# Fitting a minibinder to the helical face of RelE

An isoleucine stood out in this site, a hydrophobic side chain on a helix otherwise rich in lysine, glutamine and other polar residues. It belonged to the target, the addiction module toxin RelE from Lentisphaera, which was paired with a 66-residue minibinder. Nothing was assayed, so every structure and effect on binding here is a model's prediction.

Target sequence: MRVILTKSVKKWLDKEKNVRNANIIAAAEEVVLGSFEANLGGNLYKKRISNSTNKGKSSGSRLIVAFKHGDRFFVLHVFNKNESENISSKEKAILIQRAKQYFQLDEEQLSKAMKAKVLFEIKKDN

Starting binder: DEEEDLLFYETMGDIYEILFDGVRRGDPKFSDETVEEIIRKMKKILKSAGRERLILAIDLLAELLQ

Modelled complex:
Amino acid sequence: MRVILTKSVKKWLDKEKNVRNANIIAAAEEVVLGSFEANLGGNLYKKRISNSTNKGKSSGSRLIVAFKHGDRFFVLHVFNKNESENISSKEKAILIQRAKQYFQLDEEQLSKAMKAKVLFEIKKDN
Amino acid sequence: DEEEDLLFYETMGDIYEILFDGVRRGDPKFSDETVEEIIRKMKKILKSAGRERLILAIDLLAELLQ
């Protein structure tokens, strides 16, 4: 599975002390298996980041993610711990349209988006 | 070519972020400064990535602003 972040999510992740790549990748794996807080439609899901040291506690940041099928999983937005997790219909429409564009990229186009620093693929432990 | 594609993807990413941030801040009509920034980005697409990509960007923007 390829977990791919937008620039804004990547910037957030770089500053976040309590969240590592592995936590986001685990959240993505859970969404693929059908575990998420909400199905927002348009292939968007709301998913909390789990922290194994805080069992059963929903204290972390929440992601808006896009997944359709295949091996590509896009993380489009993050809500910080104290931020409202409500998302308006207009906000959702923007993310749905962005996800549609990214789902349609072939491998060459996806590589170009990464070279342009619009999208960032993450991996565990590197 | 590759430079045109890179410019297009970077500029579209910027536009998505500008739109999302504006809506999230509760700005139902974008400020003149925000509109000017979007127009500048569209001109950049036309100049560097061509007419077909500008039309695509305009169609996407029109759909989102309805």

That isoleucine was target I94. The binder's first helix supplied most of the starting contacts, running from target K112 and K115, past R98 and Q101, to E91. Each variant was built on the best design so far, which I call the reference, and compared with it.

## The middle and far end of helix 1

For Y16->N, the model expected binding to fall sharply. Binder Y16 had rested against target Q97, R98 and Q101, with a hydrogen bond to Q101. With asparagine there was no reliable placement of the binder, perhaps because so short a side chain could not cover that surface.

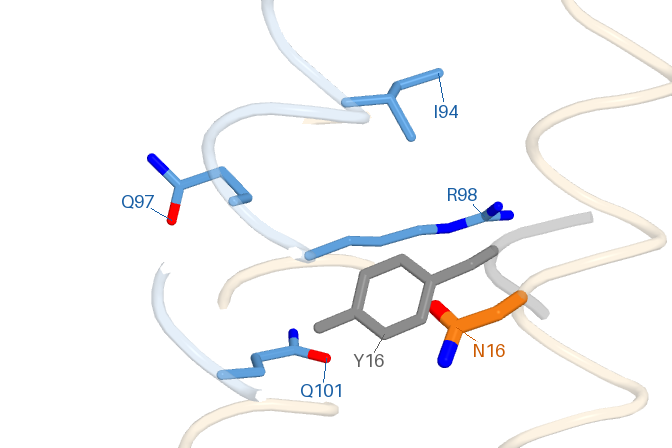
Y16->N near target Q97, R98 and Q101, with the old side chain gray, the new one orange and target residues blue. The close-ups each come from a single predicted structure, whose polar contacts are dashed; some don't hold up in repeat predictions, and the text doesn't count them.

M12->Y, R24->V and E63->S together were flagged as probably much looser than the reference. Binder M12 and E63 had only grazed the target, whereas R24 had lain against target F79 and E91, paired with E83 and E91, and hydrogen-bonded to the backbone of S84 and N86. No convincing complex emerged, and the blame could not be assigned to one swap.

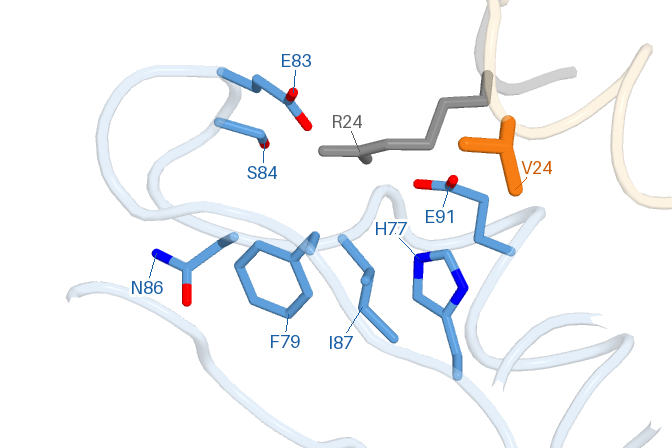
R24->V beside target F79, E83, S84, N86 and E91.

The Y16->M variant drew a computed verdict of badly impaired binding. Methionine still touched target Q97 and R98 but let go of Q101, and binder Y9 lost target A113. New contacts elsewhere, including a salt bridge from binder D14 to target K7, did not compensate. A flexible hydrophobic chain seemed a poor substitute for the ring.

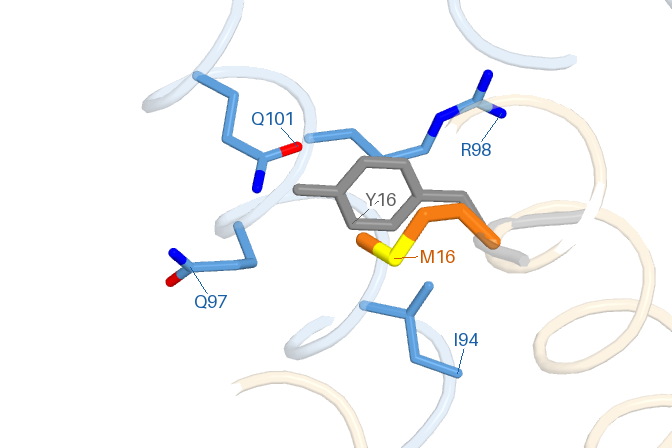
Y16->M beside target Q97, R98 and Q101.

With R24->K, the predicted outcome was essentially unchanged affinity, and the reference stayed. Lysine kept the packing and salt bridge with target E91 while giving up F79, E83, S84 and N86. That suggested arginine's elaborate network was worth less than it looked.

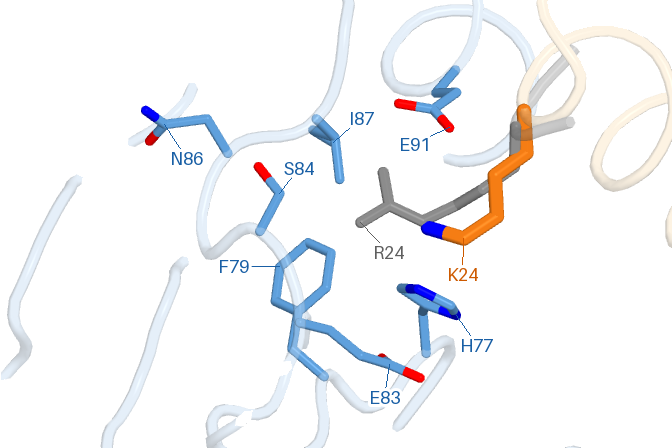
R24->K with target F79, E83, N86 and E91.

## Helix 2

For K43->E, the model expected binding to rise, and this variant became the reference. Neither side chain made a lasting contact with the target, so contacts did not explain the gain. Reversing the charge may have suited a target face rich in lysine and arginine.

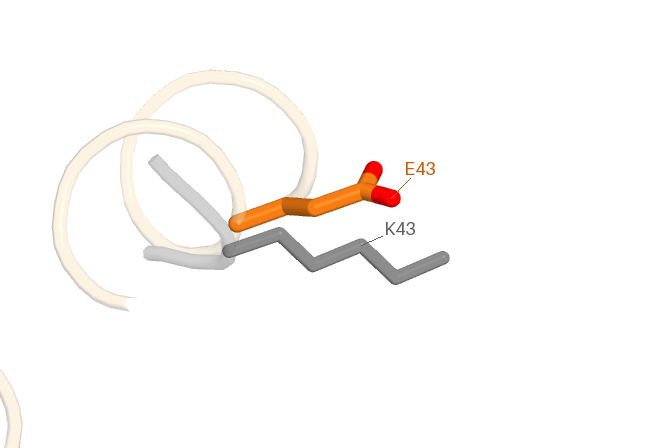
K43->E, with no target residue near enough to draw.

## Helix 1 against target Q101 and E91

Y16->Q came back as probably far looser than the reference. Glutamine preserved both the contact with target R98 and the hydrogen bond to Q101, but no longer packed against Q101. I inferred that the ring's broad surface mattered more than the hydrogen bond.

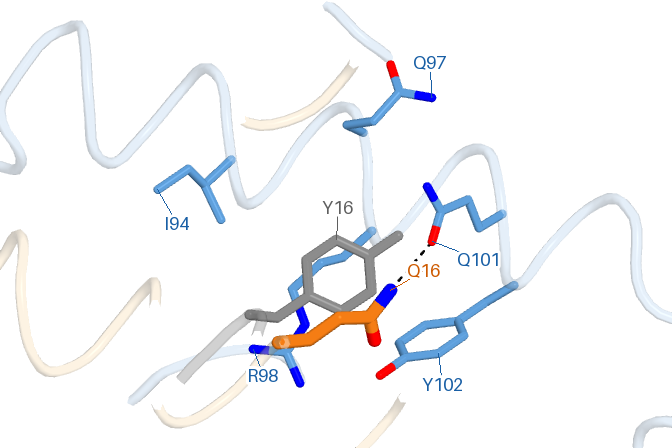
Y16->Q among target Q97, R98, Q101 and Y102.

On R24->H, the model's verdict was an impaired binder. Histidine stayed against target E91 with a hydrogen bond in place of the salt bridge, and lost F79 and the loop backbone. The binder also shifted, taking its helix 3 residue L64 off target I94 and Q97, which may have been the greater cost.

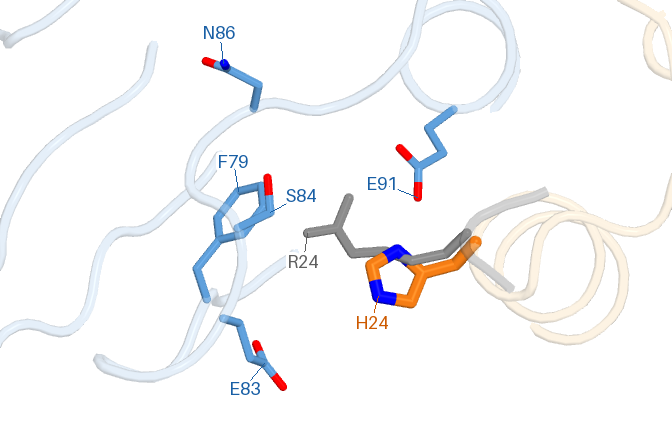
R24->H near target F79, S84, N86 and E91.

The prediction for F20->N was a large loss of affinity. Binder F20 had nestled against target H77, E91 and L95, and without it the model could not settle on a bound arrangement. A small polar amide was presumably unable to fill this partly hydrophobic patch.

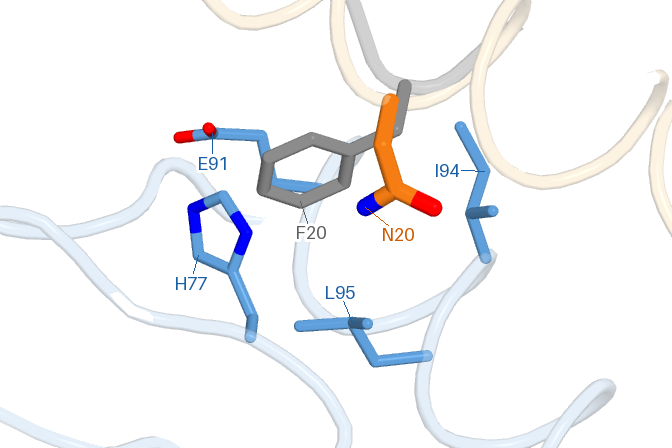
F20->N facing target H77, E91, I94 and L95.

For R24->G, binding was expected to rise, and glycine was carried forward. It only brushed target E91, giving up the salt bridge, the F79 packing and the hydrogen bonds to the loop. The contacts offered no explanation for the gain, though arginine was evidently dispensable in this background.

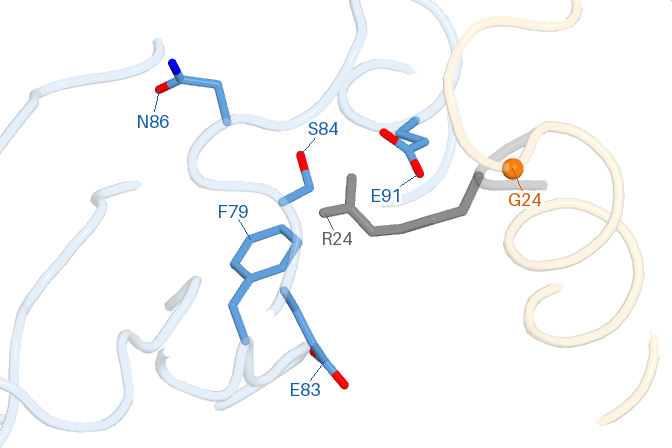
R24->G alongside target F79, S84, N86 and E91.

## Helices 1 and 2 around target I94

Y16->F, G24->R and V35->F were jointly flagged as probably much tighter than the reference, and all were kept. Binder F16 lay across target Q97, R98 and Q101 without tyrosine's hydrogen bond, and R24 recovered its network. On helix 2, where V35 had made no lasting contact, F35 reached target K90, A93 and I94.

Binder D32 and the backbone of F30 also engaged target K90, and binder M12 settled on target Q101, while a few contacts elsewhere slipped. Recruiting helix 2 was a plausible source of the gain, but no variant isolated it.

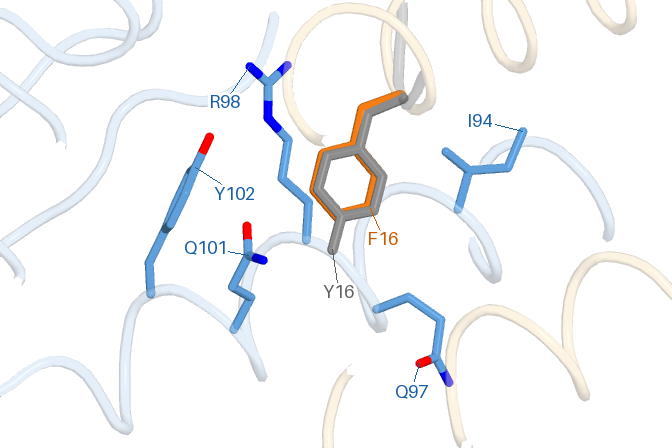
Y16->F with target I94, Q97, R98 and Q101.

## The start of helix 1

The variant carrying E2->N, Y9->F and E43->N was modelled as an equivalent binder and was not adopted. Binder N2 lost the salt bridge to target K115, while N43 kept the hydrogen bond that E43 had by then formed with target Q97. Binder F9 retained tyrosine's contacts with target L105, K112 and A113 and added Q109.

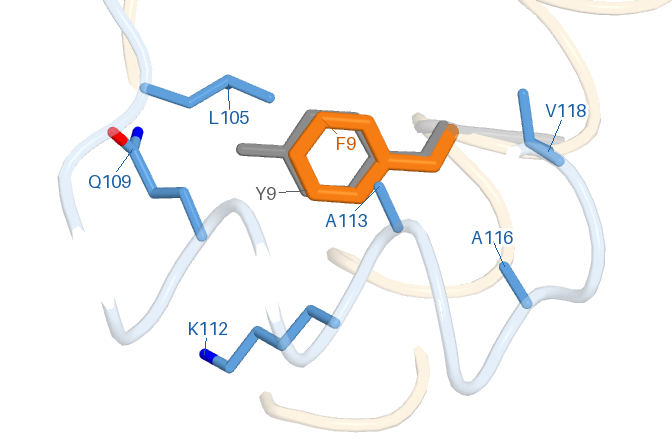
Y9->F amid target L105, Q109, K112 and A113.

For Y9->F alone, the predicted outcome was a large loss of affinity. The ring touched the same residues as in the previous variant, so local contacts did not explain it. Farther away, binder M12 lost target Q101 and binder F30 lost its bond to target K90, among other gains and losses. The effect of removing the hydroxyl apparently depended on the accompanying swaps.

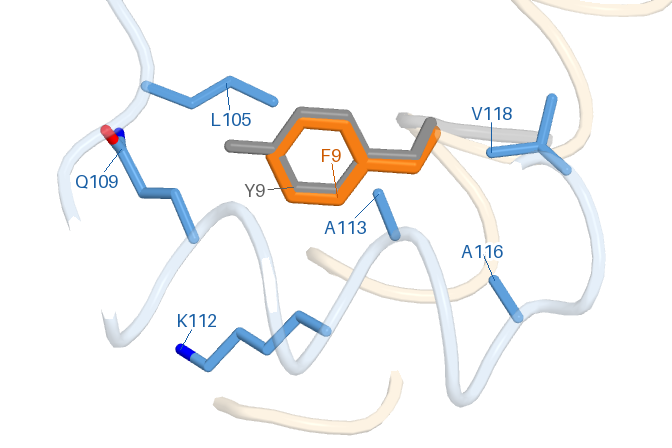
Y9->F near target L105, K112, A113 and A116.

## Along the edges of the interface

For D5->E, M12->K and D32->W, the model expected binding to fall steeply. Binder E5 kept its salt bridge to target K112, but binder K12 scarcely reached target Q101. Binder position 32 traded its salt bridge with target K90 for packing on I94, Q97 and Q101, while binder Y9 and F16 each lost some earlier contacts. Tryptophan's bulk or the more positive charge could have been responsible.

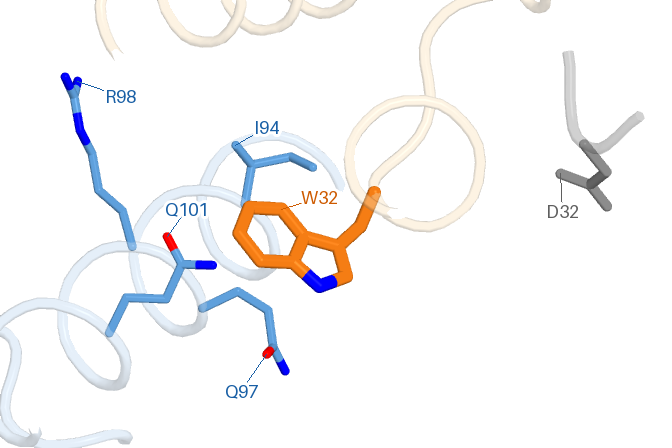
D32->W by target I94, Q97, R98 and Q101, with the old binder overlaid on the new pose.

L46->I was flagged as probably indistinguishable from the reference, which stayed in place. This helix 2 position went from touching target K100, Q101 and Q104 to touching Q97 and Q101, and binder F16 came off target Q101. Either aliphatic shape appeared adequate against these long polar side chains.

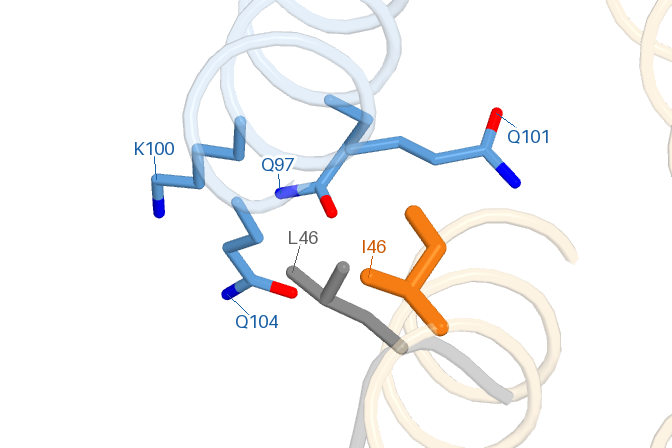
L46->I beside target Q97, K100, Q101 and Q104.

The computed verdict on E2->V, S31->P and I39->V was a severely impaired binder. Binder V2 leaned on target K112 instead of pairing with K115, and binder L6 lost that lysine too. In the binder's loop and helix 2, P31 and V39 dropped what had been only faint contacts. Lost charge pairing or a stiffened loop might have contributed.

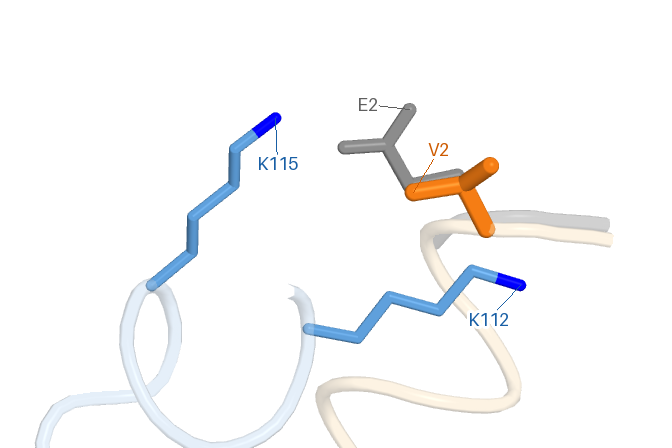
E2->V next to target K112 and K115.

With L6->F, Y9->H and M12->S, the prediction was no real change in affinity, so the reference stood. Binder F6 kept target K115 and A116 but not K112. Binder H9 left target L105, held K112 and A113, and hydrogen-bonded to Q109. Binder S12 hydrogen-bonded to target Q101, which binder F8 now touched as well. These additions may have offset the lost packing and the loss of binder E2's salt bridge.

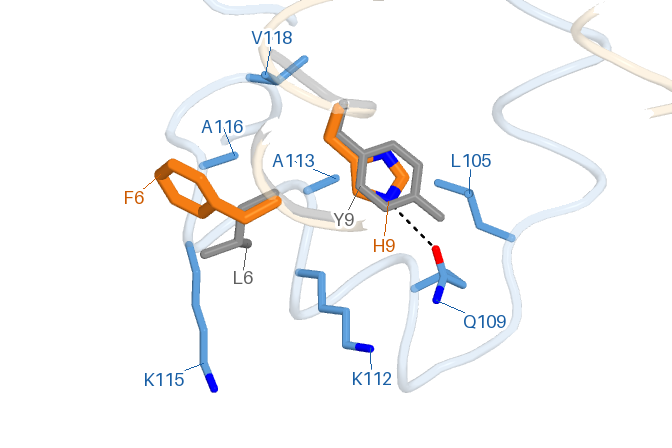
Y9->H and L6->F with target Q109, K112, K115 and A116.

## The center of the target helix

For L19->E, R24->V and S31->G, the model expected binding to drop heavily. Binder L19 had covered target I94, R24 had held target E91 and the nearby loop, and S31 had skimmed target K90. The variant had no dependable docked structure. Placing a carboxylate against isoleucine was a likely penalty, although valine at binder position 24 had also appeared in an earlier variant that could not be placed.

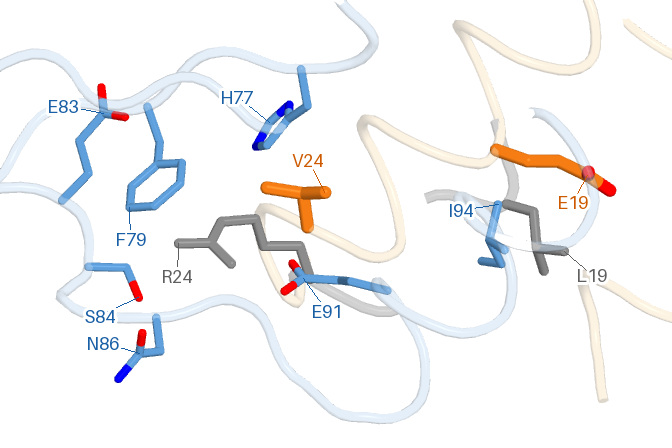
R24->V and L19->E near target F79, E91 and I94.

F16->E, F30->L and F35->V came back as probably far looser than the reference. Binder E16 paired with target R98 and hydrogen-bonded to Y102 but left Q97 and Q101, while binder E17 lost its links to target R98 and S8. The new salt bridge thus seemed merely to replace an old one. Binder L30 kept the backbone bond to target K90, and V35 lost target A93. Either missing interface ring could have mattered.

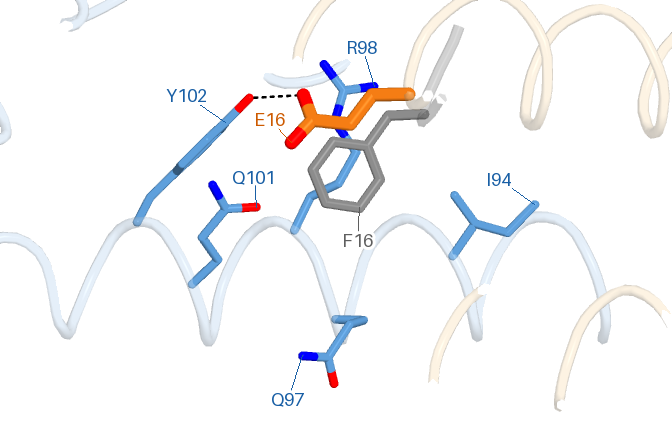
F16->E among target Q97, R98, Q101 and Y102.

On L19->V, the modelled verdict was a greatly impaired binder. Valine, one carbon smaller, hardly reached target I94. The binder shifted, and its Y9, M12 and F16 lost target L105, Q101 and Q97 respectively, although its V23 and L60 gained contacts. Hydrophobic character without leucine's reach was apparently not enough.

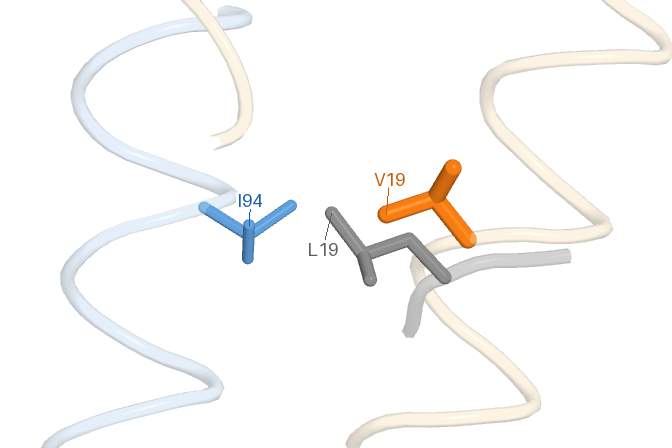
L19->V opposite target I94.

## The whole interface

The best design came from the Y16->F, G24->R and V35->F variant and was predicted to bind far better than the start. Because arginine had returned at position 24, its net swaps were Y16->F, V35->F and K43->E.

Final binder: DEEEDLLFYETMGDIFEILFDGVRRGDPKFSDETFEEIIRKMEKILKSAGRERLILAIDLLAELLQ

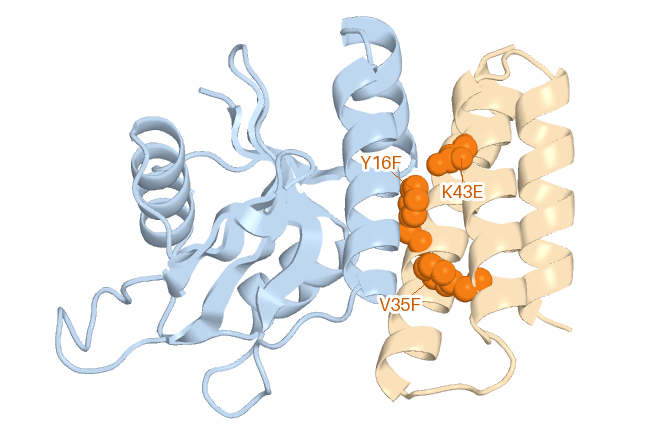
The final complex, with the target pale blue, the binder pale orange and side chains that differ from the start as orange spheres.

The predictions favored broad hydrophobic cover of the target helix from K90 to Q101. On the binder, that meant an aromatic ring at 16, leucine at 19 over target I94, and phenylalanine at 20 against target H77 and L95. Binder F35 probably extended that cover, though it was never added alone. Acidic binder residues at 2, 5, 17 and 32 paired with the surrounding basic side chains, and glutamate was preferred to lysine at 43.

Binder position 46 accepted leucine or isoleucine, and position 24 did well with arginine, lysine or glycine in the backgrounds tried. Tyrosine was the safest choice at 9, where replacements held up only alongside other swaps. The predictions argued against nonaromatic residues at 16, a small polar residue at 20, a shorter side chain at 19 and histidine at 24, and less certainly against a charge at 19 or valine at 24.